Mutating a minibinder against RecX

The target was regulatory protein RecX from Gammaproteobacteria.

Target sequence: MILSAQPRQSSDSDPVVAAQRQALRLLAGREHSRLELERKLASRGFDASAIGEALVRLEREGALDESRLAERYVEERIDKGFGPLRIRSELRNKGVDDALIDRCLQGSSETWEARLAAVCDRRFGAEPPEDRADVARRARFLAQRGFPTESIRRLLRWND

Starting binder sequence: SEKEMEELKKEAKELEKLYEDVVAQKENGNSEDLKIILEIIEEILAFIIELMLDVEKEMRKKQ

A model of the two together, with the target as the first chain:
């Protein structure tokens, strides 16, 4: 175990302060959700009471900010070609509440359909599907990316 | 065509494999999020089956 940043056990006069320091080190690397920090701090031996109080302090100071996490996460996943249903699932797994997820994913429907089209064009080119098997291949890929079925059907026009 | 049908069957098999892979990951305790993904996979599979039926009808009409 390599915990060079961990204070020696005999110097743990305040376990809340120790938990807070450890969480700040994690946050310096990237944004985290409250749930992610709870899990990481628990695995490092902090008890739930110390973790809870440390995270309240970090939220009050702005070091822990789930809105900032969610906004940056959505931006990154969109850039990587993922759809809103997959991004929502990933943020729920991080413990982000649904109201915040809804706000972060609340782009216009035209924006999400433009992103879907761009993802499809990047993978398959701008030409229409050659046959029904090509439609199926494209639909499977876009579903894996987490785009809604109705948007995929409109893009591929399989009900025309 | 028989080739189009075979390719559609291949895509259906890939979706079934994906479905099974997603189900196998349920032990992370977040089964509600996985249900949304599974529903999408099921809807696309149903769509592929519709395409296969269309191909079958076209092949019978050519007889």
């Amino acid at each position: 175990m390599i915990l060079s940043a961990q204070p020696r056990q005999s110097s743990d006069s305040d376990p809340v302060v120790a938990a807070q320091r450890q969480a700040l080190r994690l946050l310096a690397g990237r944004e985290h959700s409250r749930l992610e920090l709870e899990r990481k701090l628990a695995s490092r031996g902090f008890d739930a009471s110390a973790i809870g109080e440390a995270l309240v302090r970090l939220e009050r100071e702005g070091a822990l900010d789930e809105s900032r996490l969610a906004e940056r996460y959505v931006e990154e996943r969109i850039d990587k070609g993922f759809g809103p249903l997959r991004i929502r699932s990933e943020l729920r797994n991080k413990g982000v509440d649904d109201a915040l997820i809804d706000r972060c994913l609340q782009g216009s429907s035209e924006t999400w359909e433009a992103r879907l089209a761009a993802v499809c064009d990047r993978r398959f080119g701008a030409e229409p599907p050659e046959d029904r098997a090509d439609v199926a291949r494209r639909a499977r890929f876009l579903a894996q990316r987490g785009f809604p079925t109705e948007s995929i059907r409109r893009l591929l026009r399989w009900n025309d | 065509s028989e080739k189009e049908m075979e390719e559609l069957k291949k895509e259906a098999k890939e979706l079934e494999k994906l479905y099974e892979d997603v189900v196998a990951q349920k032990e992370n305790g977040n089964s509600e999020d996985l249900k949304i993904i599974l529903e999408i996979i099921e809807e696309i599979l149903a769509f592929i089956i519709e395409l296969m039926l269309d191909v079958e009808k076209e092949m019978r009409k050519k007889q």

Nothing here was measured: the structures were predicted, and every binding outcome was inferred from them.

The first mutant, E11Q in binder helix 1, was inferior to the starting design by the score. E11 had rested against target A136 and R137 and formed a salt bridge with R140. Glutamine keeps the shape but drops the charge, so losing that bridge was a plausible cause, although the mutant could not be placed reliably on the target.

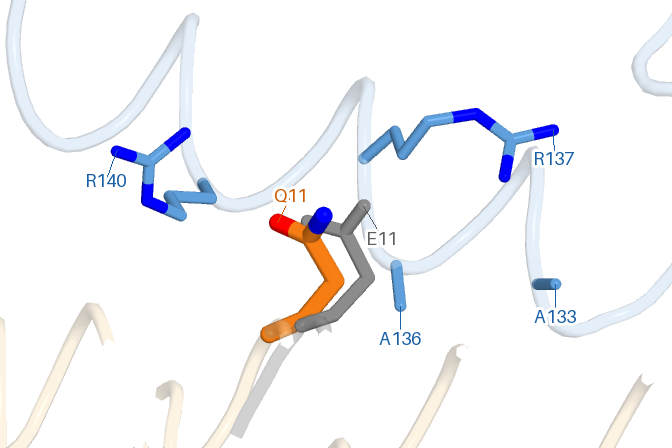
E11Q beside target A133, A136, R137 and R140, with the old side chain gray, the new one orange and target residues blue. Only one of the repeated predictions is pictured each time, with dashes for its possible hydrogen bonds; the text goes by what most predictions agree on, which may be fewer bonds.

I40Q, in helix 2, was predicted to boost binding. The isoleucine had made hydrophobic contact with target L85 and A143. Glutamine stayed against A143 and added a hydrogen bond to the backbone of target F147, which probably explained the gain, since a hydrocarbon side chain cannot satisfy a polar backbone group. This became the best design so far.

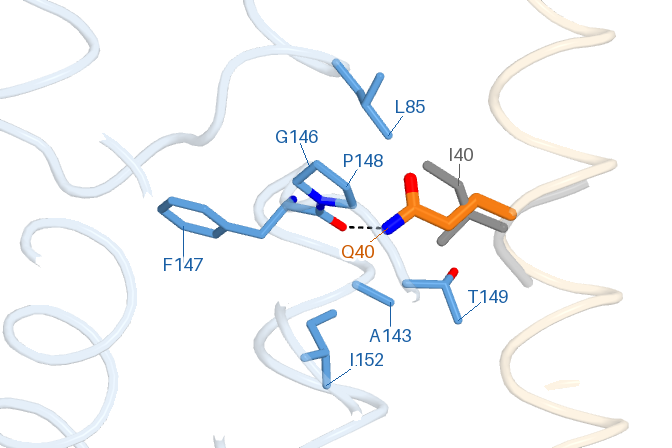
I40Q with target residues including L85, A143 and F147.

L18Q/Q40F/I44W was far inferior by the score. Binder L18 had touched target Q144, Q40 had bonded to the F147 backbone, and I44 had nestled against target A139, A143 and T149. No dependable arrangement emerged for the mutant. Phenylalanine cannot make the glutamine's hydrogen bond, and tryptophan may have been too bulky for the close fit against the alanines, but no single mutation could be blamed.

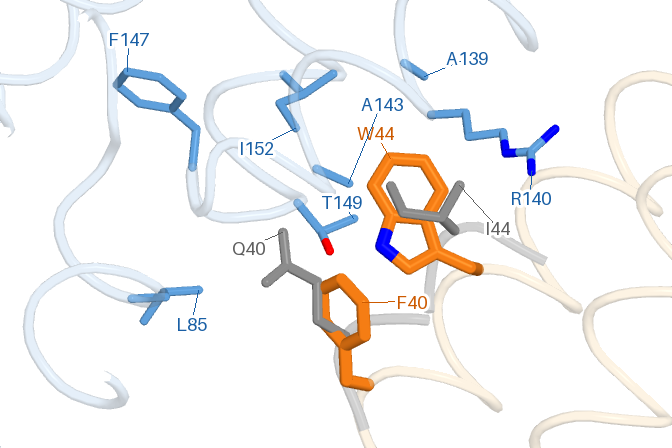
I44W and Q40F near target A139, A143, F147 and T149.

With D33V in helix 2, predicted binding diminished sharply. D33 had formed a salt bridge with target R92, whereas valine only leaned on S89 and R92. The binder shifted, losing the bridge from its E4 to target R132 and the contacts of its Q40 and I44 with A143 and A139, respectively. The aspartate seemed to help hold the whole binder in register, and it was kept.

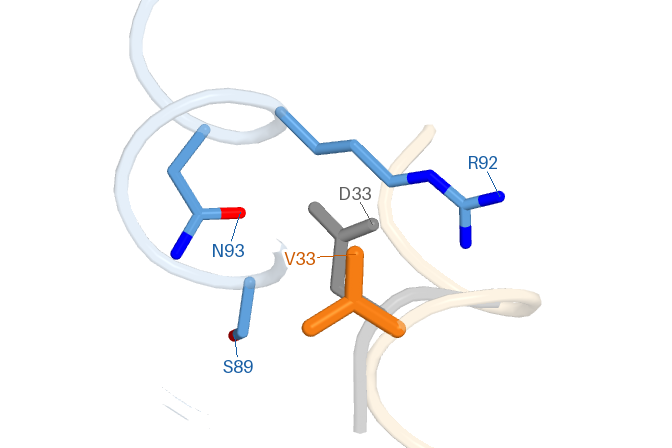
D33V next to target S89, R92 and N93.

L15D, in helix 1, left the score about unchanged. Leucine had lain against target R140, which aspartate only grazed. Elsewhere, binder E11 gained a salt bridge to target R137, L51 reached target A136, and I44 traded target T149 for R140. These adjustments may have offset the lost packing. The mutation was not carried forward.

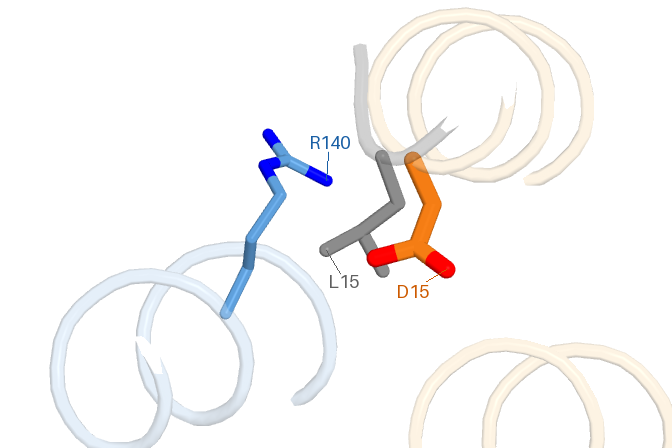
L15D alongside target R140.

D33L was predicted to diminish binding greatly. Like valine, leucine touched target S89 and R92 without replacing the salt bridge. The binder moved again, separating its L18 from target Q144 and its Q40 from A143. Hydrophobic side chains of different sizes had now fared alike, pointing to the missing charge as the likely problem.

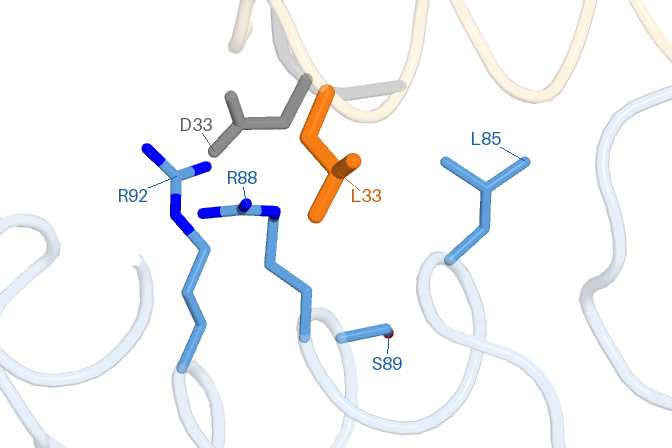
D33L near target L85, R88, S89 and R92, with the old binder overlaid on the new pose.

I36V, in helix 2, scored about level with the best design so far and was not kept. Isoleucine had only brushed target R92, and the shorter valine made no lasting contact, so there was apparently little to lose.

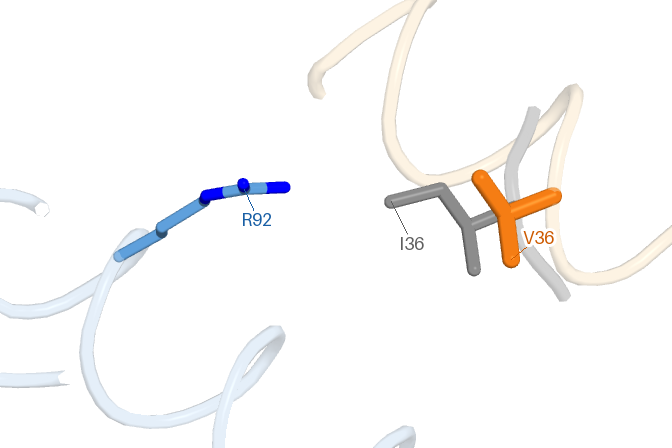
I36V near target R92.

The mutant L8G/I44L/F47N came out inferior by the score. Binder L8 had covered target R132 and A133, I44 had met A139, A143 and T149, and F47 had lain across V135, A139 and R153. Afterwards the binder sat differently, with G8 and L44 making no persistent contact and N47 just skimming target R140. Lost hydrophobic surface was a likely cause, and glycine can also weaken a helix, but the individual effects were not separated.

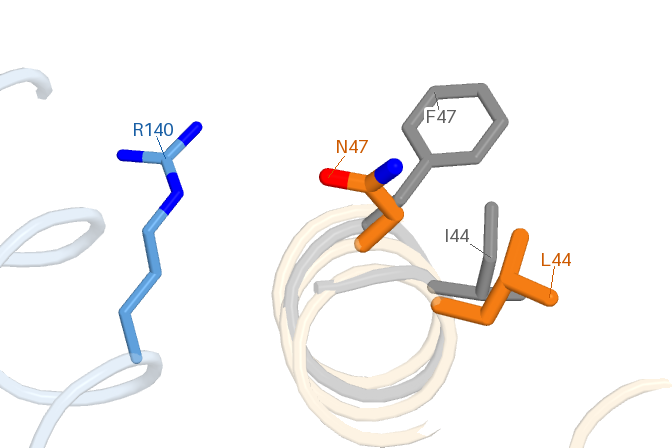
I44L and F47N with target R140, the old binder superimposed on the new pose.

L18D, in helix 1, was superior by the score. Where leucine had simply touched target Q144, aspartate hydrogen-bonded to it and formed a salt bridge with target R140. Binder E11 gave up its own bridge to R140 and I44 left target A139, while binder D33, L51 and D54 gained packing against R92, A136 and R132, respectively. A carboxylate seemed a better match than a hydrocarbon for this polar, positive patch. L18D joined I40Q in the best design so far.

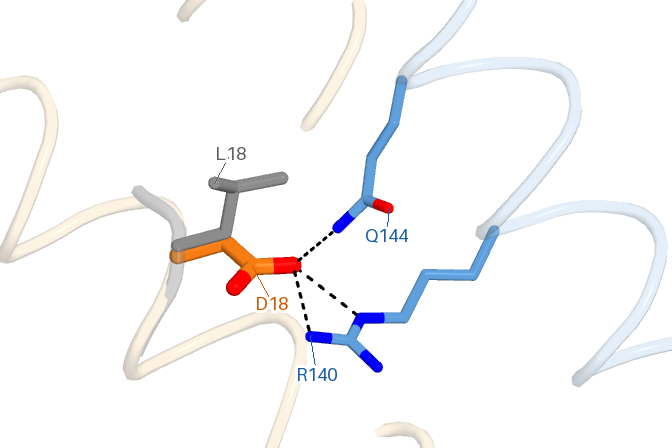
L18D with target R140 and Q144.

E11V made no appreciable difference to predicted binding and was not adopted at this point. Glutamate had contacted target A136 and R137, and valine contacted A136 and R140. With binder D18 now pairing with R140, the charge at position 11 was probably dispensable in a way it had not been when E11Q was tried.

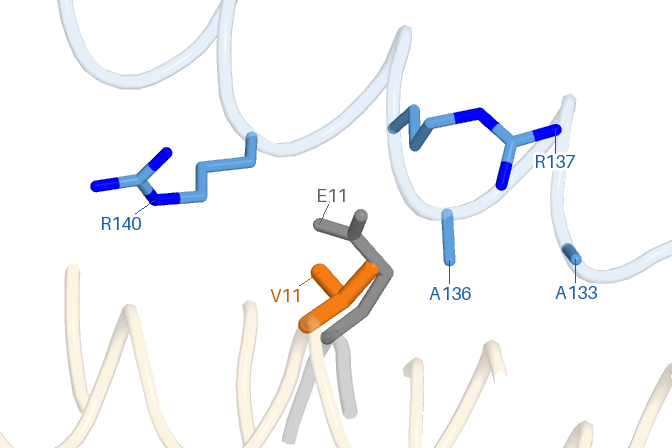
E11V among target A133, A136, R137 and R140.

E11V/E14L/V55L was predicted to boost binding. In helix 1, V11 added target R140 to the glutamate's contacts with A136 and R137, and L14 lay against R140 as E14 had. In helix 2, L55 kept the valine's contact with target R132. Binder I44 also regained target A139, and D54 went from touching R132 to forming a salt bridge with it. Arginine has a hydrocarbon stem beneath its charged tip, which these nonpolar side chains may have covered better. E11V alone had changed little, so the gain seemed to need at least one of the other mutations. All three were carried forward.

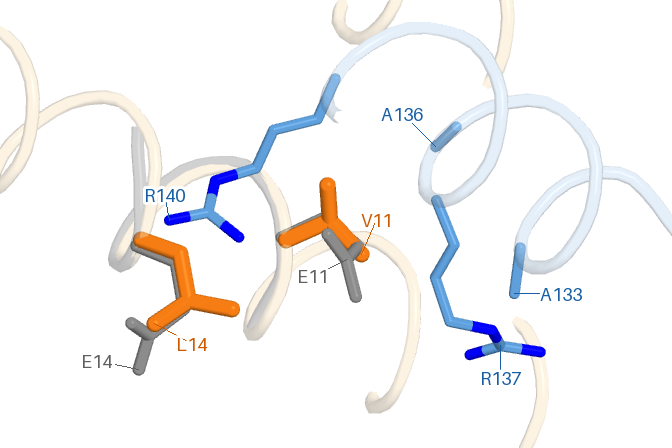
E11V and E14L beside target A133, A136, R137 and R140.

On this background, L15D was far inferior by the score. As before, leucine's contact with target R140 dwindled to a glancing one, so the contacts alone did not explain why the result differed. Possibly the new aspartate repelled binder D18, one helical turn away, or sat poorly beside the now nonpolar V11 and L14.

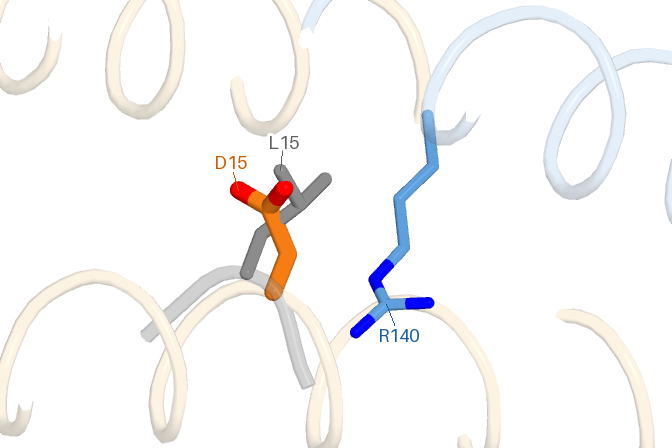
L15D next to target R140.

D33V, tried on the updated design, was predicted to diminish binding severely. Aspartate had rested against target S89 and R92 and paired with the arginine's charge. Valine held no stable contact, and the binder took up a different placement, again suggesting that this salt bridge acted as an anchor.

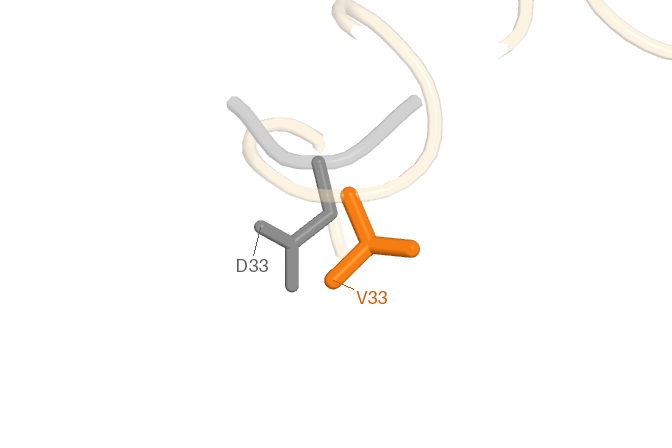
D33V with the old binder overlaid on the new pose and no target residue near enough to draw.

Predicted binding held about steady with L14A. Alanine still touched target R140, as leucine had, though binder D33 lost its packing against target R92. A large side chain thus seemed unnecessary at position 14, but L14 stayed in the best design so far.

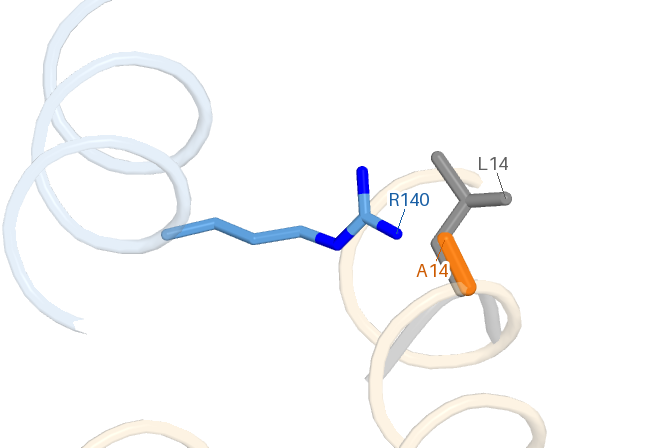
L14A beside target R140.

E32D, in helix 2, was neither superior nor inferior by the score and was left out. Neither acid engaged the target consistently, so shortening the side chain while keeping its charge presumably left the interface undisturbed.

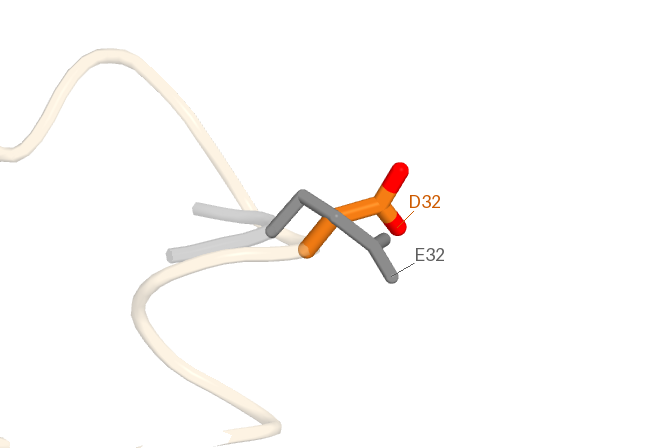
E32D, with no target residue close enough to show.

Repeating I36V gave essentially the same score as the best design so far. The faint contact with target R92 disappeared once more at no evident cost, and I36 was retained.

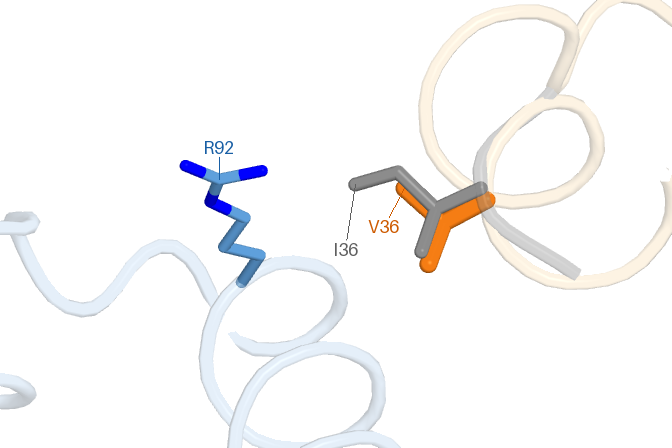
I36V alongside target R92.

For L15D/D54E/L55V, the prediction was greatly diminished binding. D15 kept the leucine's contact with target R140 and added a salt bridge. E54 preserved the bridge to target R132 and also lay against that residue, while V55 touched it as L55 had. Binder E7 gained contact with target A133, and V11 lost R137. These reasonable-looking contacts did not account for the drop. L15D was the main suspect, having been very costly alone on this background, but the other mutations may have contributed.

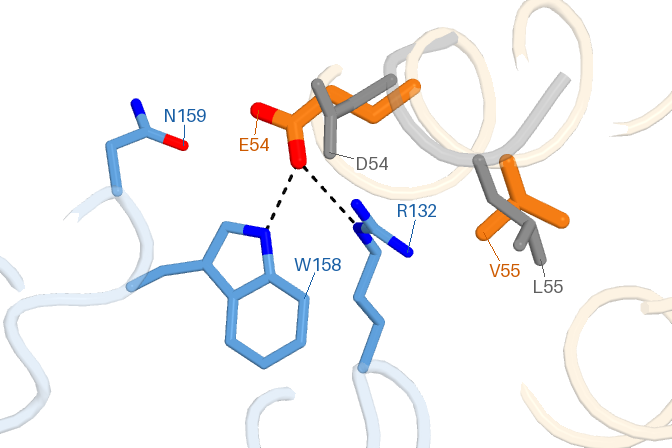
D54E and L55V near target R132, W158 and N159.

The best design overall was E11V/E14L/L18D/I40Q/V55L. It was far superior to the start by the score, and its interface was predicted with confidence.

Final binder sequence: SEKEMEELKKVAKLLEKDYEDVVAQKENGNSEDLKIILEQIEEILAFIIELMLDLEKEMRKKQ

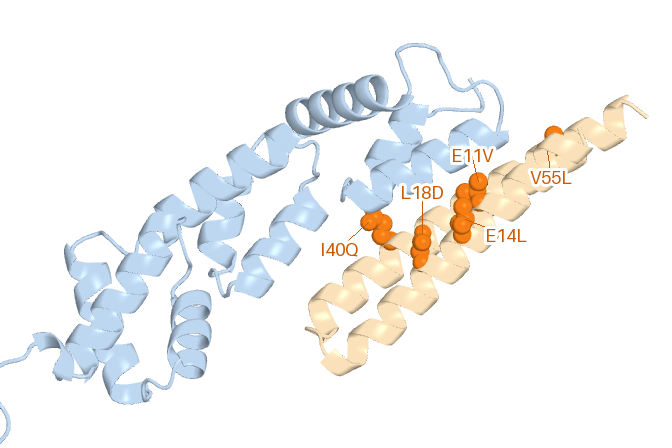
The whole final complex, with the target pale blue, the binder pale orange and the side chains that differ from the start as orange spheres.

The predictions favored a binder that met RecX's arginines with well-placed acids and nonpolar packing. The clearest preferences were for aspartate at binder position 33, paired with target R92, aspartate at 18, paired with R140, and glutamine at 40, bonded to the F147 backbone. Around target R140, the best design used valine at 11 and leucines at 14 and 15, with alanine doing about as well at 14. Binder positions 32 and 36 tolerated conservative changes.

Along helix 2, the favored model placed hydrophobic I44, F47, I48 and L51 over the target patch of V135, A136, A139 and A143. Binder L8 and L55 lay against target R132, while E4, D54 and E58 paired with its charge. Binder E7, E43 and E50 made polar links to target R137, T149 and R153, respectively. None of these positions was mutated alone, so their individual importance remained uncertain.

The predictions argued against hydrophobic residues at binder position 33, aspartate at 15 once its neighbors had changed, and removing the charge at 11 before another acid paired with target R140. Less directly, they disfavored bulky aromatics at 40 and 44 and stripping the hydrophobic side chains from 8 and 47.